# Fitting a Minibinder to a DUF4139 Protein

The surface our binder covers spans several helices, a pair of strands and neighboring loops, mixing hydrophobic side chains with charged ones. It belongs to a DUF4139 domain-containing protein from a marine sediment metagenome.

Target sequence: MLLNVKQRLLLLNILPGESNYITLKVIREQQERLSFSEEELKRLKVKREGDRYIWDETIDVPVDIEIGESARGVIKLAFRELDQQGQLKVEFLPLYEHFMEGEDWPPSEDTADEEKPTPIHPD

Starting binder, a helical design of 85 residues: SNSFSPLMTLLFFLRNLVVRVQYDKDEKALEEAIEIMEYVLKRFSESLSEEEKERLRGYIEDLKNGKIEKIESAFRVVEKIIRSQ

Computed backbone of the complex, before any changes:
């Protein structure tokens, strides 16, 4: 899957830190594939300045990262949880739509707002 | 553009360092992770309870003493602090 720096960071952060042993092994393998090597961090000119990290977005070329089939399941469950809690953010939408495409994902039986959002804010 | 907030970039790259420690036992990543955790403790000390500060200090000390298995728990404390700001 082609992922830029922001998308790799988002996936690293939605993967749970607690689960059963089998699922934690899947999560750890996926985290390693998503993580940045020292060489990648140098190439991207990543550095910390106080409260933030900065990098050169002009050299942010998408990298092909393997997403394991079991890890896809973990990612889908994480996105469902964010959606149910109303915590899905705009920056998550491209990844959410990719992973949730073709899923039979209804909200809970008492809230049926499965429709794909159209831009509500007219320009 | 989909810019992250400044503190969220700190949290996200801290997660990357934690993964490198867990997977590769990367000593440089561990040192940088400890520096970030110390920074967070100092930077937000006025908004933290004494219990929260002591918990994070304990994890930082554990990591400095080579108890790297504590790094996930330490990360979770820092994550909670950053997300509450």
């Amino acid at each position: 899957m082609l992922l830029n720096v922001k998308q790799r960071l988002l996936l690293l952060n939605i993967l749970p830190g607690e689960s059963n042993y089998i699922t934690l092994k899947v999560i750890r393998e996926q985290q390693e594939r998503l993580s940045f090597s020292e060489e990648e961090l140098k190439r991207l000119k990543v550095k910390r300045e106080g409260d933030r990290y900065i990098w050169d977005e002009t050299i942010d070329v998408p990298v092909d990262i393997e997403i394991g089939e079991s890890a896809r399941g973990v990612i889908k469950l994480a996105f469902r949880e964010l959606d149910q809690q109303g915590q899905l953010k705009v920056e998550f939408l491209p990844l959410y739509e990719h992973f949730m495409e073709g899923e039979d994902w209804p909200p809970s039986e008492d809230t049926a707002d499965e429709e794909k959002p159209t831009p509500i804010h007219p320009d | 553009s989909n810019s992250f907030s400044p503190l969220m970039t700190l949290l996200f790259f801290l997660r990357n360092l934690v993964v490198r420690v867990q997977y590769d036992k990367d000593e440089k990543a561990l040192e940088e992770a400890i520096e970030i955790m110390e920074y967070v403790l100092k930077r937000f000390s006025e908004s933290l309870s004494e219990e929260e500060k002591e918990r994070l200090r304990g994890y930082i000390e554990d990591l400095k003493n080579g108890k790297i298995e504590k790094i996930e728990s330490a990360f979770r404390v820092v994550e909670k602090i950053i997300r509450s700001q």

Every structure and effect on binding here comes from a computational prediction, and none is measured. Each trial makes substitutions in the baseline, the best binder so far.

## F to Y at positions 12 and 13

What happens when neighboring rings on the first helix each gain a hydroxyl? The variant is predicted to bind far worse and is dropped. In the baseline, binder F12 lies against target L9, L10 and N13, while F13 nestles among target L9, L41, V46, Y53 and W55. Burying a hydroxyl may be costly, but the variant cannot be placed reliably, so its contacts are unknown.

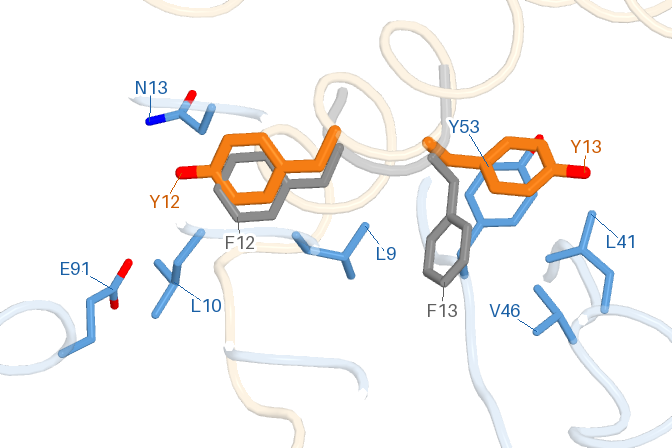
F to Y at positions 12 and 13 near target L9, L10 and Y53, with old side chains gray, new ones orange and target residues blue. These views use one predicted model apiece and draw its polar contacts as dashes; the discussion ignores those that don't recur across predictions.

## T to S at position 9, Y to L at position 23

How do smaller side chains fare on this helix? Predicted binding is better, and both substitutions enter the baseline. Binder S9 loses threonine's packing against target Y53 but keeps the hydrogen bond to its backbone. Binder L23 meets target E32, as tyrosine does, and also reaches R28. Either substitution could supply the gain.

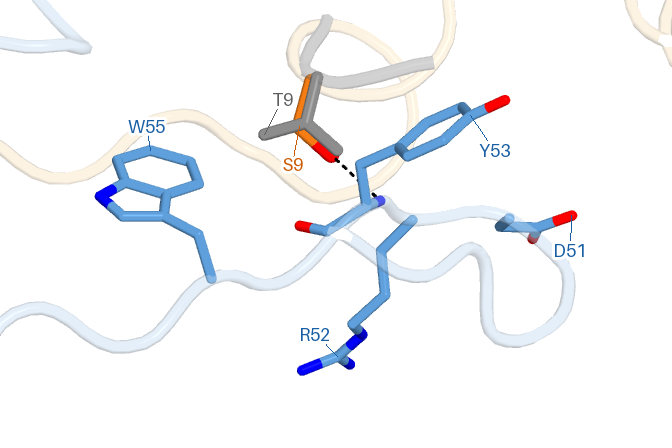
T to S at position 9, beside target R52, Y53 and W55.

## L to Y at position 10, Q to E at position 22, I to M at position 36

What do a ring, a charge and a flexible chain bring to the first two helices? This design is predicted to bind worse, so the baseline stays. Binder Y10 adds a hydrogen bond to target R48, and binder E22 trades a hydrogen bond with target R28 for a salt bridge. Binder M36, however, keeps target Y53 while losing R48. The new polar contacts may not repay the lost packing.

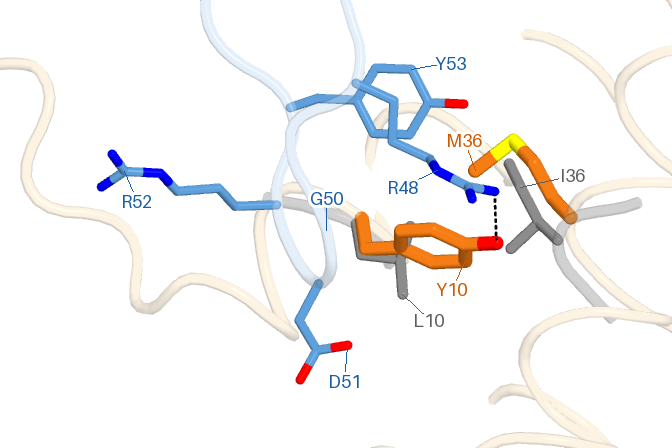
L to Y at position 10 and I to M at position 36, with target R48, D51 and Y53.

## P to W at position 6, R to Q at position 20

Suppose the first helix gains bulk and sheds a charge: what follows? Modelled binding is far worse, and neither substitution is kept. Binder W6 retains proline's partners, target D51 and R52, while binder Q20 keeps a hydrogen bond to target S35 and adds one to the F36 backbone. Elsewhere, binder F4 leaves target W55 and binder L7 leaves target D51, suggesting a disturbed fit where the helix begins.

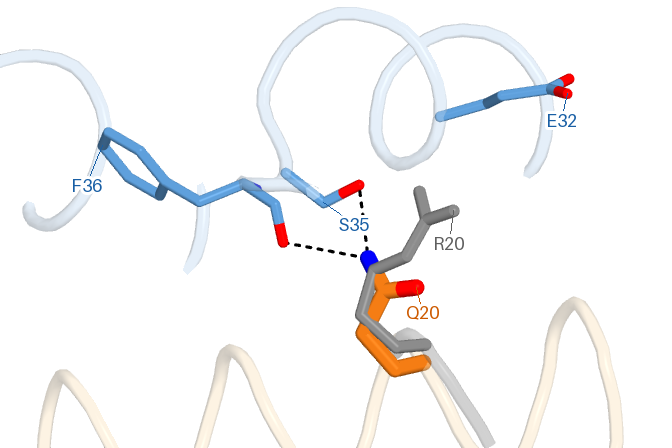
R to Q at position 20, near target E32, S35 and F36.

## N to Q at position 2, R to V at position 15

How much do a longer amide in the opening loop and a valine in the first helix matter? The pair is predicted to bind far worse and is discarded. Baseline N2 has no lasting target contact, and R15 only grazes the target around L12, P16 and Q31. The variant has no dependable placement, and these sparse contacts do not explain the loss.

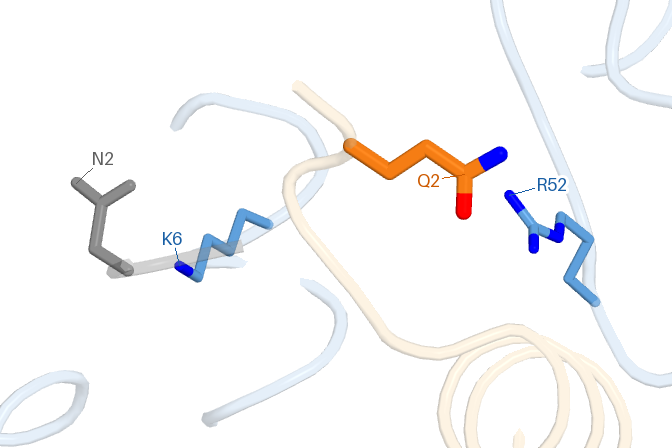
N to Q at position 2, overlaid on the baseline pose with target K6 and R52.

## N to E at position 2, F to W at position 13, V to L at position 19

What comes of an acidic loop and larger hydrophobic residues on the first helix? The prediction is for far worse binding, leaving the baseline in place. Binder E2 merely brushes target E57. Binder W13 keeps phenylalanine's partners and adds target V5 and F36, while binder L19 extends beyond target Q31 to R28 and S35. Yet binder F4 and L7 lose target W55 and D51, respectively, so extra bulk may unseat other parts of the interface.

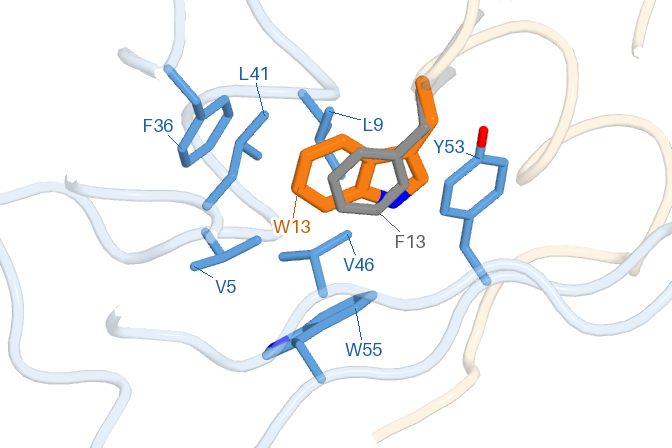
F to W at position 13, among target V5, L9, F36, L41 and W55.

## F to L at positions 4 and 12, R to L at position 83

Where does leucine in the opening loop, first helix and fourth helix take us? To a design predicted to bind better, which becomes the baseline. Binder L4 keeps target K6 but gives up L9, L10 and W55. Binder L12 preserves the ring's contacts with target L9, L10 and N13. Position 83 stays peripheral, skimming target K89 instead of N13. The contacts offer no clear explanation, and no substitution can take sole credit.

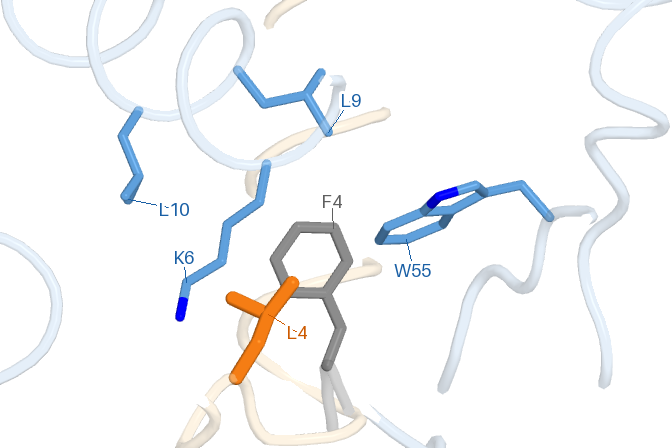
F to L at position 4, with target K6, L9, L10 and W55.

## L to F at position 12, N to L at position 16

What if the first helix regains its ring and loses an amide? Binding is predicted to be worse, and both substitutions are rejected. Binder F12 adds target F92 to its contacts. Binder L16 still touches target F36 but loses asparagine's hydrogen bond to that backbone. A leucine side chain cannot make this bond, a plausible cost that the trial does not isolate.

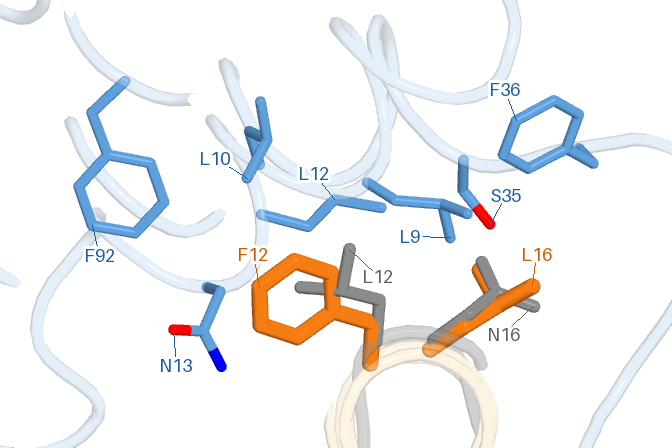
L to F at position 12 and N to L at position 16, near target L9, F36 and F92.

## Y to D at position 39, R to K at position 43

How does the second helix respond to rearranged charges? Predicted binding is about the same, so the baseline holds. Binder Y39 rests against target G50 and D51 and hydrogen-bonds to the latter, whereas D39 forms a salt bridge with target R48. Binder K43 preserves arginine's salt bridge to target D51. The gains and losses appear to cancel.

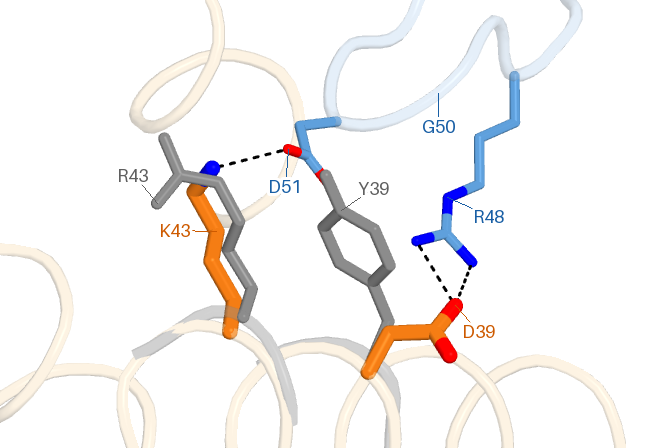
Y to D at position 39 and R to K at position 43, with target R48, G50 and D51.

## N to K at position 16, L to I at position 17

What do a positive charge and a shifted branch do midway along the first helix? They give far worse predicted binding and are left behind. Baseline N16 hydrogen-bonds to the target's F36 backbone, while L17 hardly reaches target Y53. Lysine may be too long and too costly to bury here, though the variant settles into no trustworthy arrangement that could show this.

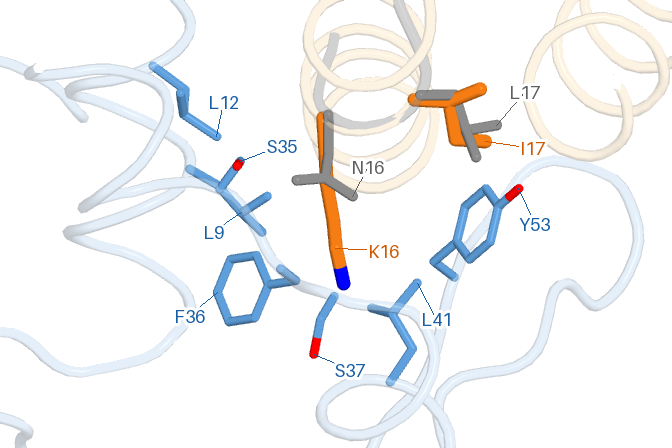
N to K at position 16 and L to I at position 17, overlaid on the baseline pose near target F36 and Y53.

## Y to D at position 39, E to D at position 51

Does D39 behave differently alongside a substitution in the third helix? The design is again predicted to bind about as well as the baseline, which remains. Binder D39 exchanges target G50 and D51 for the R48 salt bridge, and the binder's own position 51 makes no steady contact before or after. Tyrosine thus seems replaceable at position 39.

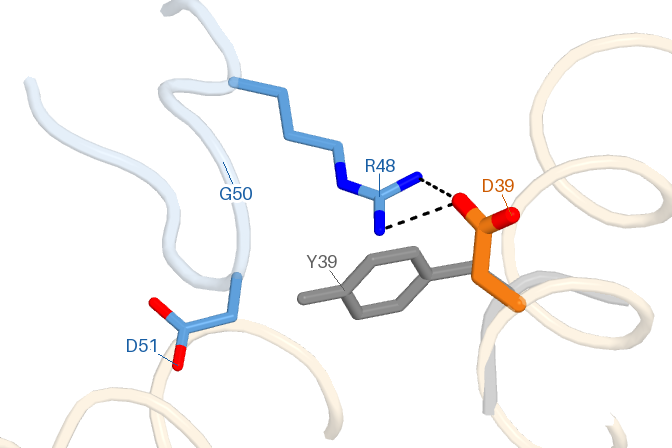
Y to D at position 39, beside target R48, G50 and D51.

## S to N at position 1, D to H at position 24, R to K at position 43

What follows from polar swaps at the chain's tip and in the first two helices? Expected binding is essentially unchanged, and none is adopted. Binder H24 replaces an acid near target E32 with a hydrogen bond to it, binder K43 keeps the bridge to target D51, and position 1 stays free. Binder Y39 loses a hydrogen bond to target D51, perhaps offsetting the relief of charge repulsion.

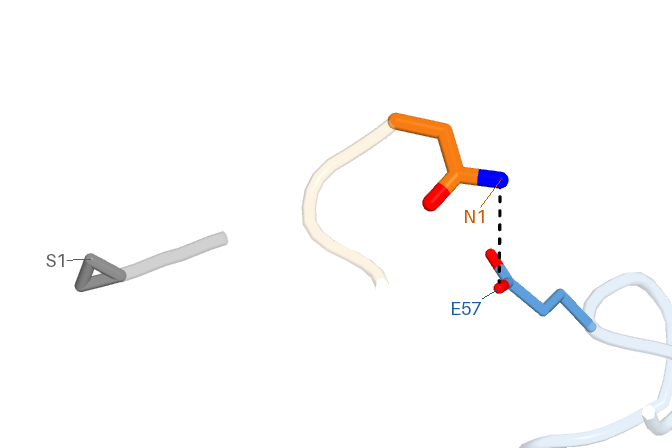
S to N at position 1, with target E57 and the old binder overlaid on the new pose.

## P to V at position 6, L to Y at position 7, I to H at position 36

How about replacing the proline and giving each of the first two helices a polar ring? This variant is predicted to bind worse and is set aside. Binder Y7 retains target D51, and binder H36 keeps target R48 and Y53 while adding a hydrogen bond to Y53. Binder V6 only grazes target D51 and R52, so losing proline's snug fit may contribute.

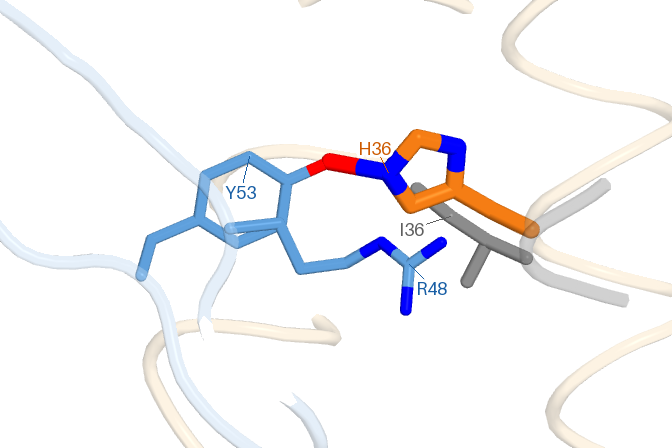
I to H at position 36, with target R48 and Y53.

## L to F at position 10, L to N at position 12, F to Y at position 13

What happens when the first helix's hydrophobic face changes in shape and polarity? Computed binding is far worse, and the baseline stands. Binder L10 normally meets target R48, D51 and Y53, while binder L12 and F13 cover the patch around target L9. No reliable complex emerges for the variant. Both trials containing Y13 end this way, which casts suspicion on its hydroxyl without isolating it.

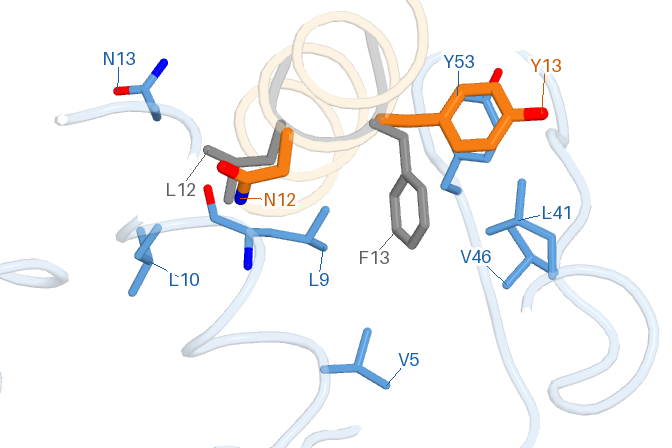
L to N at position 12 and F to Y at position 13, overlaid on the baseline pose near target L9, L41 and Y53.

## P to V at position 6, N to M at position 16, Y to E at position 39

How do valine and methionine on the first helix combine with an acid on the second? Together they are predicted to bind far worse, and none carries forward. Binder V6 loses target R52, and binder E39 swaps target G50 and D51 for a bridge to R48. Binder M16 touches target L9, F36 and L41 but lacks the backbone hydrogen bond. Binder L10 also loses target R48 and D51, so the damage may be distributed.

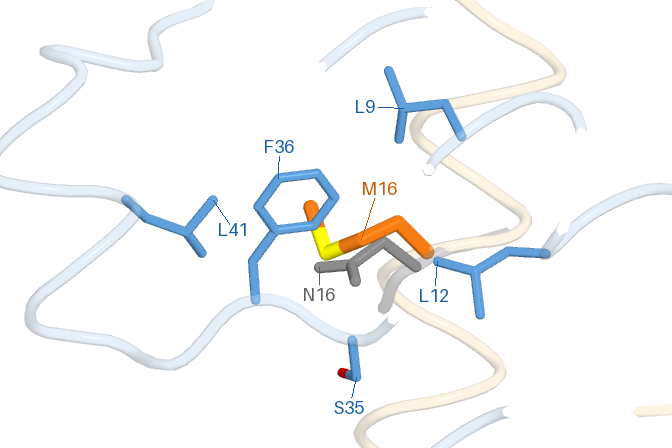
N to M at position 16, among target L9, L12, F36 and L41.

## N to W at position 16, E to T at positions 72 and 79

What about a large ring on the first helix and threonines on the fourth? Binding is expected to be far worse, and the variant is dropped. Binder W16 meets target L41 in place of L12 and F36. Binder T72 loses target G17 and E18, while T79 settles more firmly against target N13. The whole binder shifts, possibly because tryptophan cannot fit where asparagine sits.

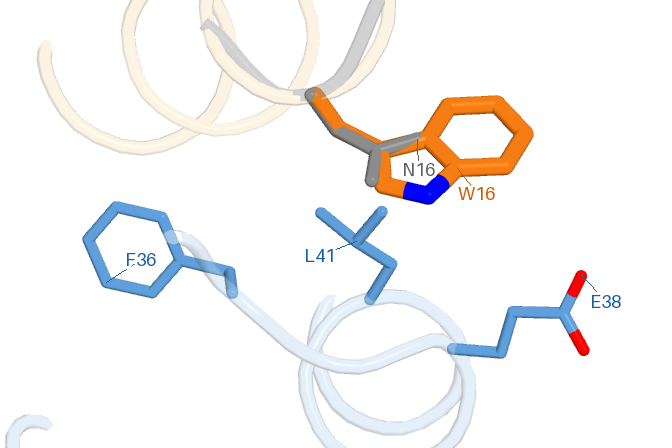
N to W at position 16, near target F36, E38 and L41, with the old binder overlaid on the new pose.

## What this target wants

The best design combines T to S at position 9, Y to L at position 23, F to L at positions 4 and 12, and R to L at position 83.

Final sequence: SNSLSPLMSLLLFLRNLVVRVQLDKDEKALEEAIEIMEYVLKRFSESLSEEEKERLRGYIEDLKNGKIEKIESAFRVVEKIILSQ

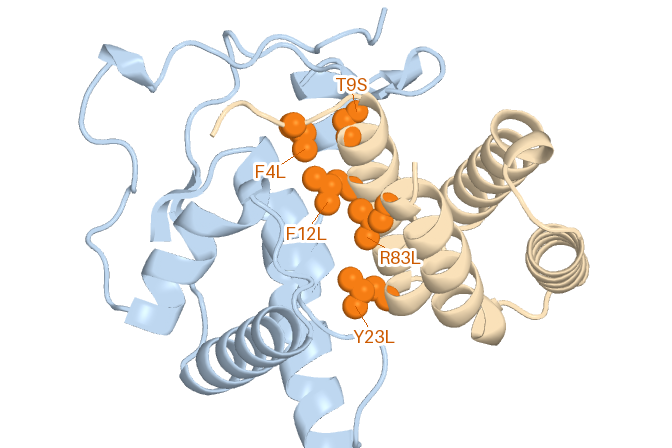
The final complex, with the target pale blue, the binder pale orange and side chains that differ from the start as orange spheres.

The predictions favor a first helix that places F13 among target L9, L41, V46, Y53 and W55, flanked by hydrophobic binder L10 and L12. They favor compact polar residues, binder S9 and N16, for hydrogen bonds to the target backbone at Y53 and F36. Around target R48 to Y53, the preferred design packs P6, L7 and I36 and offers a positive charge at position 43. Leucine serves at binder positions 4 and 23, while position 39 accepts tyrosine or aspartate.

The predictions disfavor designs that enlarge binder F13 or replace P6 or N16, and suggest caution with R15, although each of these substitutions is tested only alongside others. On this surface, additional contacts alone are a poor guide to better predicted binding.